# A minibinder's interface with NADPH-dependent F420 reductase

The target was NADPH-dependent F420 reductase from Chloroflexota: MKISIIGTGRMGRTLAALWAQLGHDVFLGSREAAVGQQVVAELGHNIQGGTQAEAAEFGSILLFAFPWHALIDVQRAVGQLEGKIILDCINPIMSSGSLAVGHKWSAGEEIAQQFPRAQVVKAFNTLYVDHLRQPLFGGKPATLYYCSDHTPAKEATAALGSQMGLAPVDCGPLKHARYLEPLAVFWLQMAFHMGYGPEFALQWVGREGVSG

The starting design was a 75-residue minibinder: MSKKEFIEFLKKESENIEDPEYKKVAEWGIEYLRYLLDNLDGDYDIEYDEETVKEKVEEFKKYVDELYGYVKKKQ

Predicted complex (target, then binder):
Amino acid sequence: MKISIIGTGRMGRTLAALWAQLGHDVFLGSREAAVGQQVVAELGHNIQGGTQAEAAEFGSILLFAFPWHALIDVQRAVGQLEGKIILDCINPIMSSGSLAVGHKWSAGEEIAQQFPRAQVVKAFNTLYVDHLRQPLFGGKPATLYYCSDHTPAKEATAALGSQMGLAPVDCGPLKHARYLEPLAVFWLQMAFHMGYGPEFALQWVGREGVSG
Amino acid sequence: MSKKEFIEFLKKESENIEDPEYKKVAEWGIEYLRYLLDNLDGDYDIEYDEETVKEKVEEFKKYVDELYGYVKKKQ
Repeated sequence: MKISIIGTGRMGRTLAALWAQLGHDVFLGSREAAVGQQVVAELGHNIQGGTQAEAAEFGSILLFAFPWHALIDVQRAVGQLEGKIILDCINPIMSSGSLAVGHKWSAGEEIAQQFPRAQVVKAFNTLYVDHLRQPLFGGKPATLYYCSDHTPAKEATAALGSQMGLAPVDCGPLKHARYLEPLAVFWLQMAFHMGYGPEFALQWVGREGVSG
Repeated sequence: MSKKEFIEFLKKESENIEDPEYKKVAEWGIEYLRYLLDNLDGDYDIEYDEETVKEKVEEFKKYVDELYGYVKKKQ
């Protein structure tokens, strides 16, 4: 698949490298082309780098892996993304560690409102970068929770997650991002404030072997 | 000093920590600051002056000490 990544942080870089290694055509978009080009040189072959507008042209699937407050600037750079799939891994976290939006709204829903002709799926936001590279915990995969109003976006997400050795779980409509975003914050609190460290993951388990 | 430079400064300082367990906890703290930087807006270009750096180092140390306290309670 042709996958563009908007964002040069650790999540964007990690997914770019993994998806390129899995044989996808990957383009990394940045605010300045030179930054994107430097990042892809560091990541290795088969990843292209350039501007956010070039990334928007390239991919049929776009990962949004930029800071929450950059959304308006990104929208101005990439336009409407009509018919594209947006993989939203953004947690709208403030410097205090709290969520900027929540309860009756979500970052996922805000992105869908700003891109009404794109297919938005909330995905990968509950996974730490190390989970992506080493997805097995006690022999069982970390769960990839995802939600969307669009079946094609859900199918693409599940396929990518399975290729990465994760266990995809369909969490229903996009409004359930209101639950997945605070779930990501919960993981961060346990890992980095409660002393458990980052070497645990979330898993969906059922009594009858439901894949979690 | 930029926020990125501050995090790299903390990473270099953590290399000098002799206690392996405290060093590991300090490294977790640095990872959390990186996560926050990656998920906040572009205000990471804001420069810290010397007084702010001193304040942020003390805040970080208090955070790491508290986190270390939780780690010790689990043993």

All structures and binding effects described here were computed, not measured.

## The binder's second and third helices

Round 1 made L40V and L67W in the starting design, the first incumbent. L40, in helix 2, lay against the target's M94 and S95, and L67, in helix 3, against its F192 and H193. As far as predicted binding went, the pair was detrimental, and it was dropped. The variant could not be placed reliably on the target. Valine may have been too short or tryptophan too bulky, but their effects could not be separated.

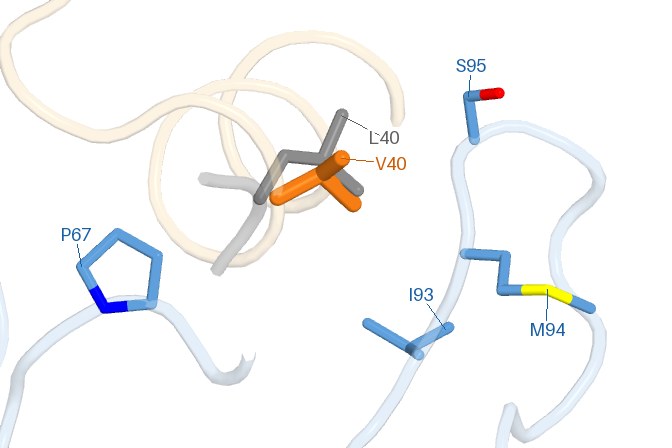
L40V near target P67, I93, M94 and S95, with the old side chain gray, the new one orange and target residues blue. Dashes in these pictures mark polar contacts in a single prediction; the description keeps to bonds found in a majority of the models.

Round 2 made E31K in helix 2. The glutamate had formed a salt bridge with target R10, hydrogen-bonded to Y128 and touched F192. In summary, E31K was a large predicted improvement, and the variant became the incumbent. The lysine kept the F192 contact and exchanged the other two for a salt bridge with target D130. With both charges within reach, this position apparently did better paired with the target's acid than with its arginine.

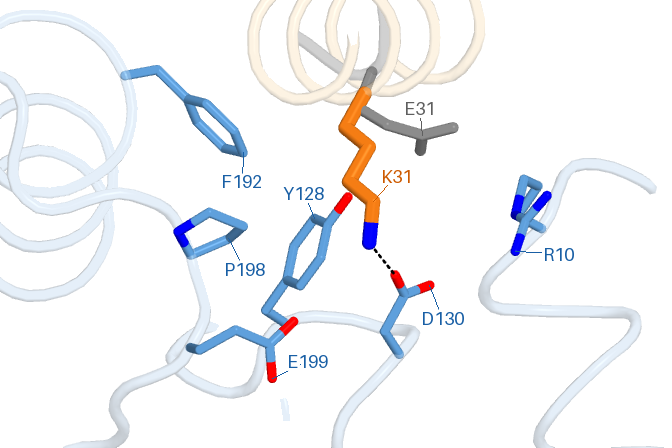
E31K with target R10, Y128, D130 and F192.

Round 3 combined Y32S in helix 2 with K74I in helix 3. Y32 had rested against target F192 and H193 and hydrogen-bonded to the histidine, while K74 lay along target G195 and Y196. Engineered into the incumbent, the edits were predicted to loosen binding greatly and were discarded. No dependable bound arrangement emerged. Removing a ring from between aromatic neighbours was a plausible cause, although K74I may have contributed.

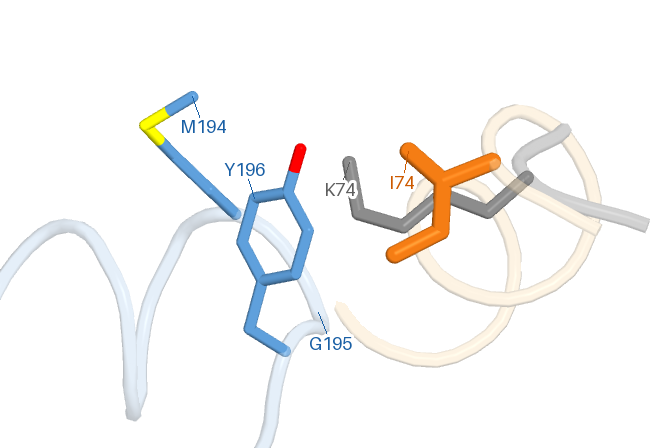
K74I beside target M194, G195 and Y196.

Round 4 tried D38Q in helix 2, where the aspartate touched target G9 and hydrogen-bonded to the backbone of R10. The predicted consequence was weakened binding, so D38 stayed. Glutamine touched R10 without making that bond, and a new contact between binder Y32 and target L188 did not compensate. A short, charged carboxylate probably suited the backbone NH better than a longer, neutral amide.

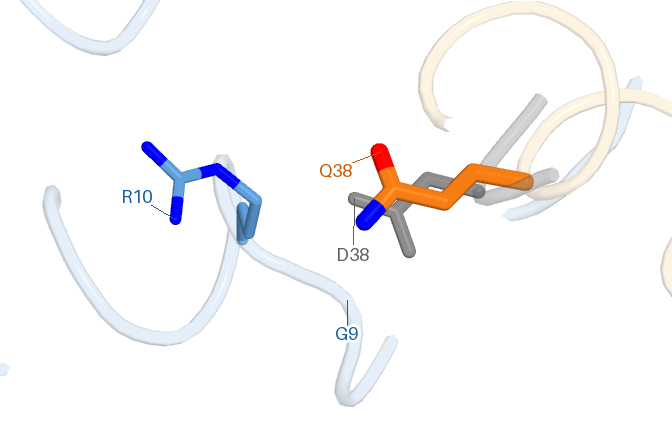
D38Q beside target G9 and R10.

## Around the target's F192 and H193

Round 5 made Y70N in helix 3, replacing a tyrosine that leaned on target M194. The computed call was better, and N70 joined K31 in the incumbent. The asparagine hydrogen-bonded to the backbone of target H193. In the binder's loop, D43 gained contact with target T8, while Y44 lost contact with target H69. A small polar group reaching the backbone seemed more useful here than a large ring, though the loop changes may also have mattered.

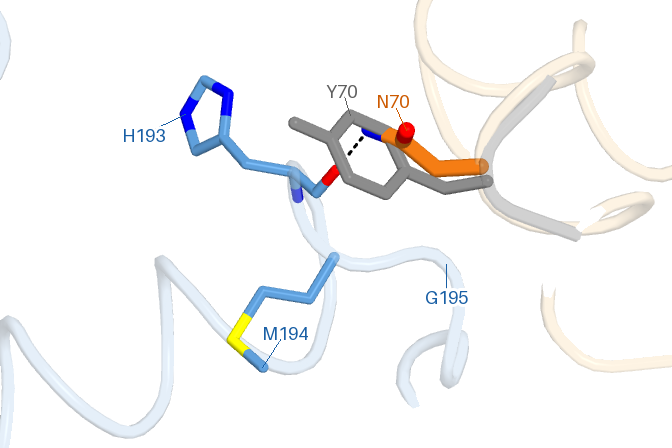
Y70N with target H193, M194 and G195.

Round 6 paired K31L with Y63G. K31 had bridged to target D130 and touched F192, while Y63, in helix 3, touched that same phenylalanine and hydrogen-bonded to its backbone. The variant's modelled binding fell far short of the incumbent's, and neither edit was kept. Leucine retained only the F192 contact, and glycine made no lasting contact. The binder's D43 and Y44 also let go of target T8 and R31, respectively. Losing the salt bridge and backbone bond together probably hurt, in unknown proportions.

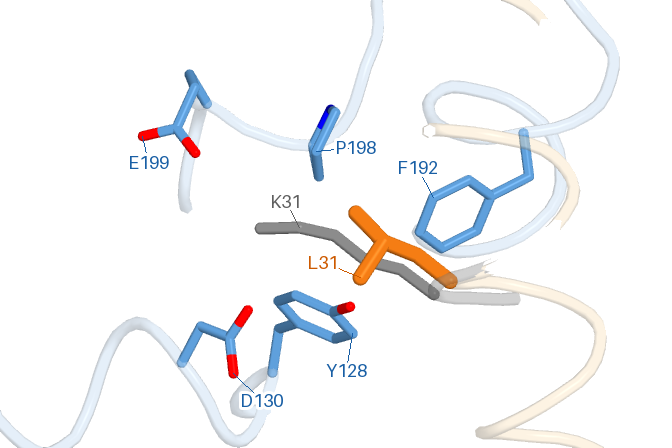
K31L with target Y128, D130 and F192.

Round 7 made Y63W alone, again replacing the tyrosine bonded to the backbone of target F192. For predicted binding, the edit was strongly detrimental, and Y63 remained. Tryptophan lay against target H193, with neither the bond nor the contact to F192. An aromatic ring was apparently not enough: the position seemed to depend on where tyrosine placed its hydroxyl.

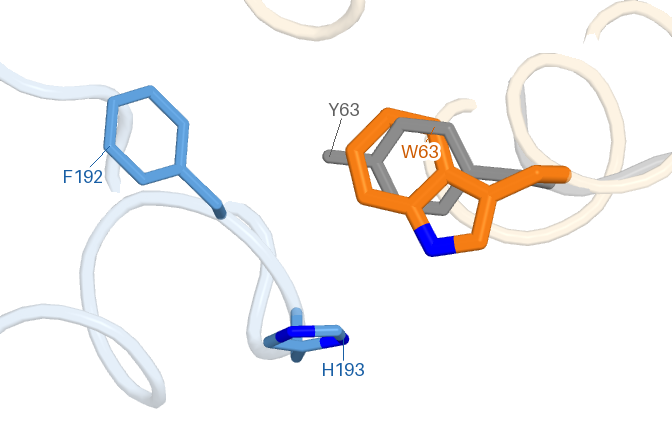
Y63W beside target F192 and H193.

Round 8 combined Y32V and L67Y. Both original residues sat against target F192 and H193, and Y32 also hydrogen-bonded to H193. The pair amounted to a large predicted setback and was rejected. With no trustworthy placement of the binder, new contacts could not be read. As in round 3, the ring at position 32 had gone, which made it a suspect, but a bulky, polar tyrosine at 67 could also have fitted poorly.

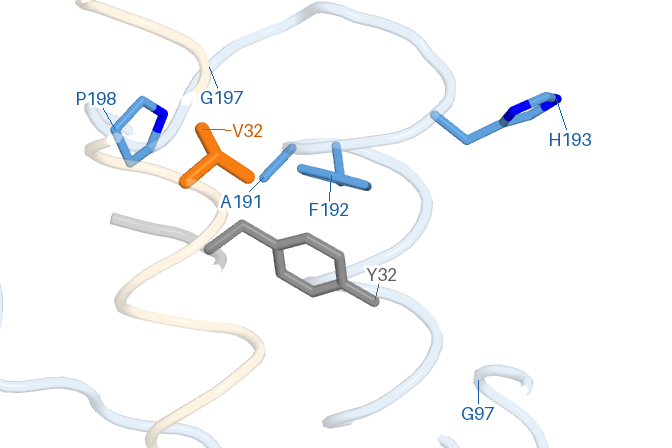
Y32V with target A191, F192, H193 and P198.

## The end of helix 2 and its partners on helix 3

Round 9 made D41Y in helix 2 and V71Y in helix 3. D41 had only grazed target P67 and H69, and V71 rested on target G195. Built into the incumbent, the pair tightened predicted binding, and both edits were carried forward. Each tyrosine merely brushed its predecessor's partners, while binder K74 traded a hydrogen bond to target Y196 for one to the backbone of M194. These contacts did not clearly explain the gain, and neither edit could be credited alone.

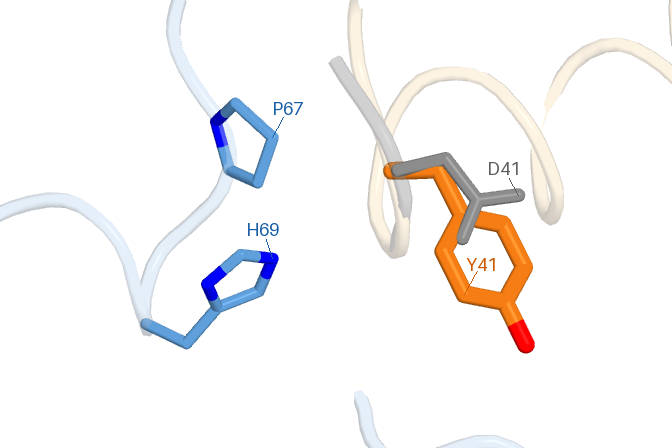
D41Y beside target P67 and H69.

Round 10 combined D38Y and Y63S, replacing residues that hydrogen-bonded to the target backbone at R10 and F192, respectively. The computed consequence was weakened binding, and the incumbent stood. Y38 bonded to the backbone of target T8, G9 and A65 and lay against T8, G9 and P67. S63 made no persistent contact, and binder Y44 lost target R31. The loss at 63 may have outweighed the new bonds at 38, but whether those helped at all remained unknown.

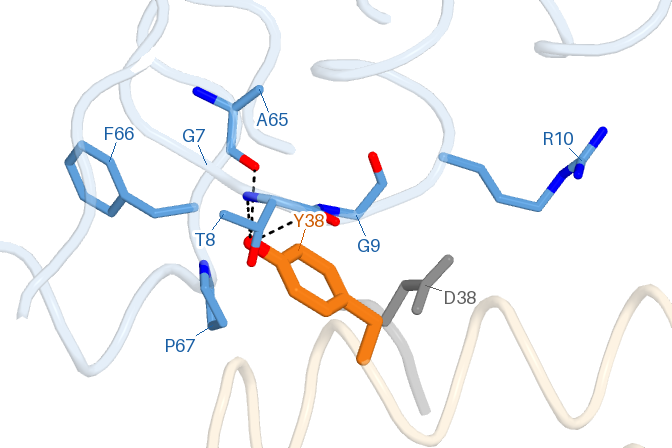
D38Y with target T8, G9, R10, A65 and P67.

Round 11 made N39T in helix 2 and E47D in the following loop. N39 had skimmed target P67, W68 and N91, whereas E47 had no stable partner on the target. The predicted call was no real difference, and the edits were not kept. T39 skimmed the same residues plus I93, D47 stayed unengaged, and binder D43 gained a bond to the backbone of target T8. Modest changes at such loosely involved positions probably had little to disturb.

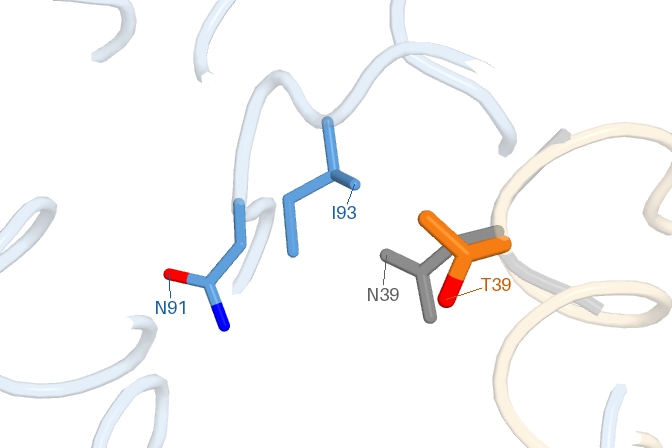
N39T beside target N91 and I93.

Round 12 tried D38R, reversing the charge of the residue bonded to the backbone of target R10. In predicted binding, the variant underperformed the incumbent and was set aside. Arginine touched target G9 but lost the bond. Its side chain donates hydrogen bonds and cannot take over a carboxylate's role as acceptor. Together with D38Q, this suggested a preference for a short acceptor, and the positive charge of target R10 may have added repulsion.

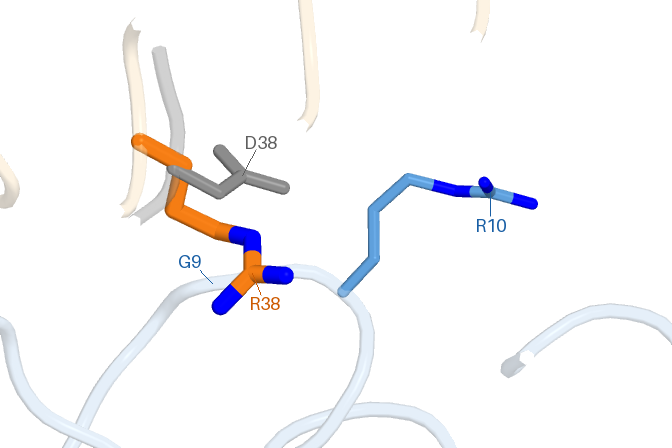
D38R beside target G9 and R10.

Round 13 made R34G in helix 2. The arginine had lain against target R10, bringing like charges close together. As far as modelled binding went, the edit was neutral, and R34 stayed. Glycine scarcely reached R10, while binder D38 gained contact with target G9 and binder D43 bonded to the backbone of target T8. Relief from repulsion may have offset the lost packing and glycine's poor fit in a helix.

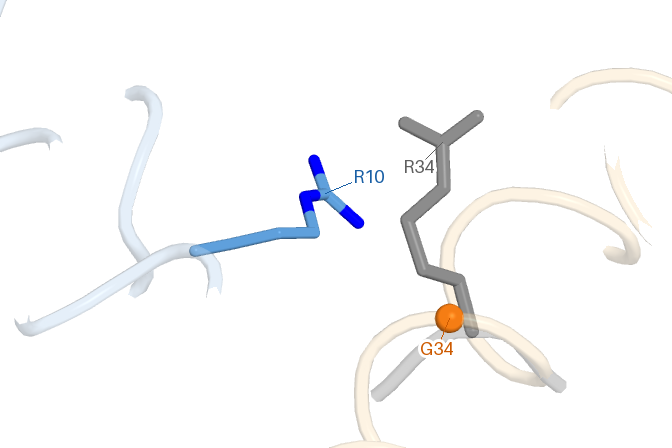
R34G beside target R10.

## The aromatic patch and the interface edges

Round 14 paired R34Q with L67F. R34 had sat against the like-charged target R10, and L67 against target F192 and H193. Overall, the prediction was a neutral change, leaving the incumbent in place. Q34 still touched R10, which now formed a salt bridge with binder D38, and F67 added target A191 and G195 to leucine's contacts. However, binder W28 lost target Y196, and binder K74 lost its bond and contact with target M194. The gains and losses plausibly cancelled.

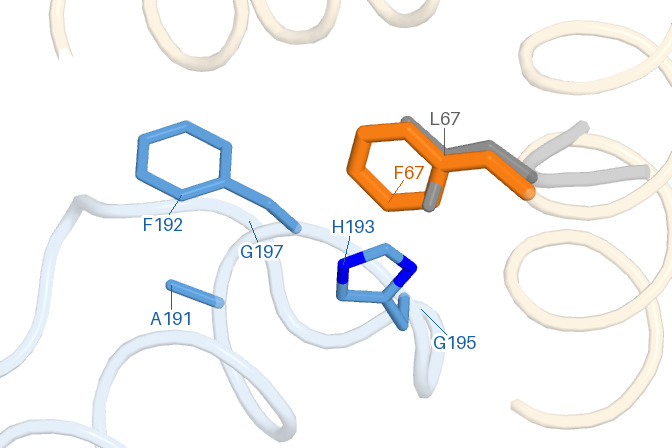
L67F with target A191, F192, H193 and G195.

Round 15 made Y32Q alone, removing the ring that met target F192 and H193 and the hydroxyl that could bond to the histidine. Introduced into the incumbent, the edit was predicted to loosen binding sharply and was dropped. The variant had no convincing position on the target. Since glutamine can also form hydrogen bonds, tyrosine's shape and packing were probably important. Losing Y32 could therefore have accounted for rounds 3 and 8, although this did not clear the accompanying edits.

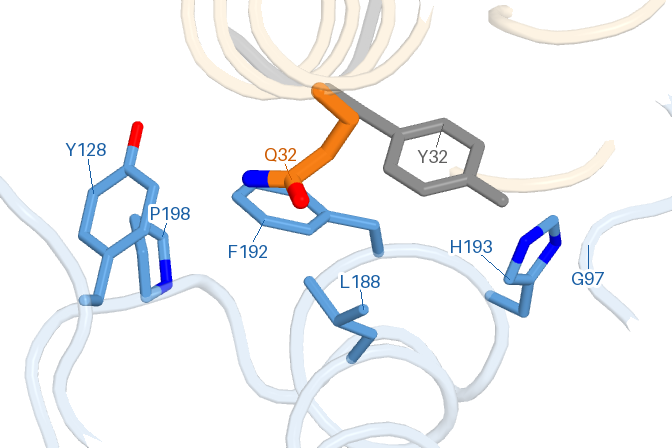
Y32Q, laid onto the earlier design's pose, with target Y128, L188, F192 and H193.

Round 16 tried Y44M in the binder's loop, where tyrosine lay against target R31 and H69. The expected consequence was preserved binding, and the incumbent kept Y44. Methionine made only glancing contact with the same residues, suggesting that close packing here contributed little.

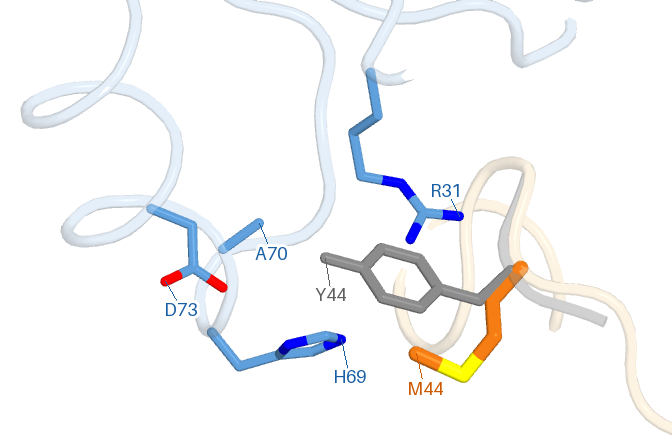
Y44M with target R31, H69, A70 and D73.

Round 17 made K74N near the end of helix 3. The lysine had stretched along target M194, G195 and Y196 and hydrogen-bonded to the backbone of M194. The computed call was no appreciable difference, so K74 remained. Asparagine bonded to the backbone of both M194 and G195 and still touched Y196. A hydrogen-bond donor apparently sufficed here without a positive charge.

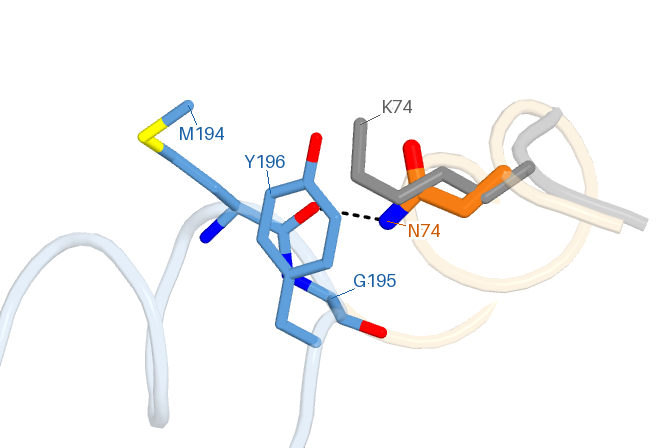
K74N beside target M194, G195 and Y196.

## The interface as a whole

The best design in the series was the incumbent from round 9, carrying E31K, D41Y, Y70N and V71Y. It was predicted to bind far better than the starting design, and its interface was modelled with confidence.

Its sequence was: MSKKEFIEFLKKESENIEDPEYKKVAEWGIKYLRYLLDNLYGDYDIEYDEETVKEKVEEFKKYVDELYGNYKKKQ

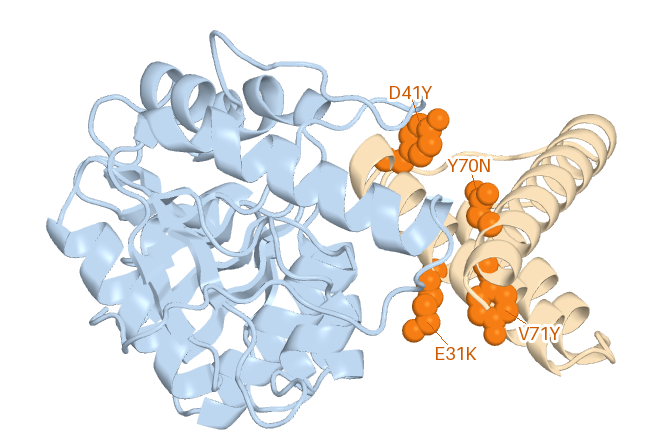
The whole final complex, with the target pale blue, the binder pale orange and side chains that differ from the start shown as orange spheres.

The predictions favored a binder that surrounded the target's F192 and H193 with aromatic and nonpolar side chains while making well-placed hydrogen bonds. Tyrosines at binder positions 32 and 63 had the strongest support, since a single edit at either caused a large predicted loss. Position 67 suited leucine and tolerated phenylalanine alongside R34Q. Binder W28 covered target F192 and Y196 through P198, while binder Y35 bonded to target N91 and touched I93 and L188, but neither was varied.

Around that core, the predictions favored lysine at binder position 31 to pair with target D130, aspartate at 38 for the backbone of target R10, and asparagine at 70 for the backbone of target H193. Tyrosines at 41 and 71 were supported only as a pair. Binder positions 34, 39, 44 and 47 tolerated the edits tried, and 74 accepted a neutral hydrogen-bond donor.

The changes to avoid, by these predictions, were replacing binder Y32 or Y63 (even with tryptophan at 63) and exchanging D38 for a longer neutral or positive side chain. K31L, L40V, L67W, L67Y and K74I deserved caution, though each appeared only in an unfavorable pair. Additional contacts did not reliably improve a design, and the better guide appeared to be whether a side chain's charge, reach and bonding groups matched the part of the target it faced.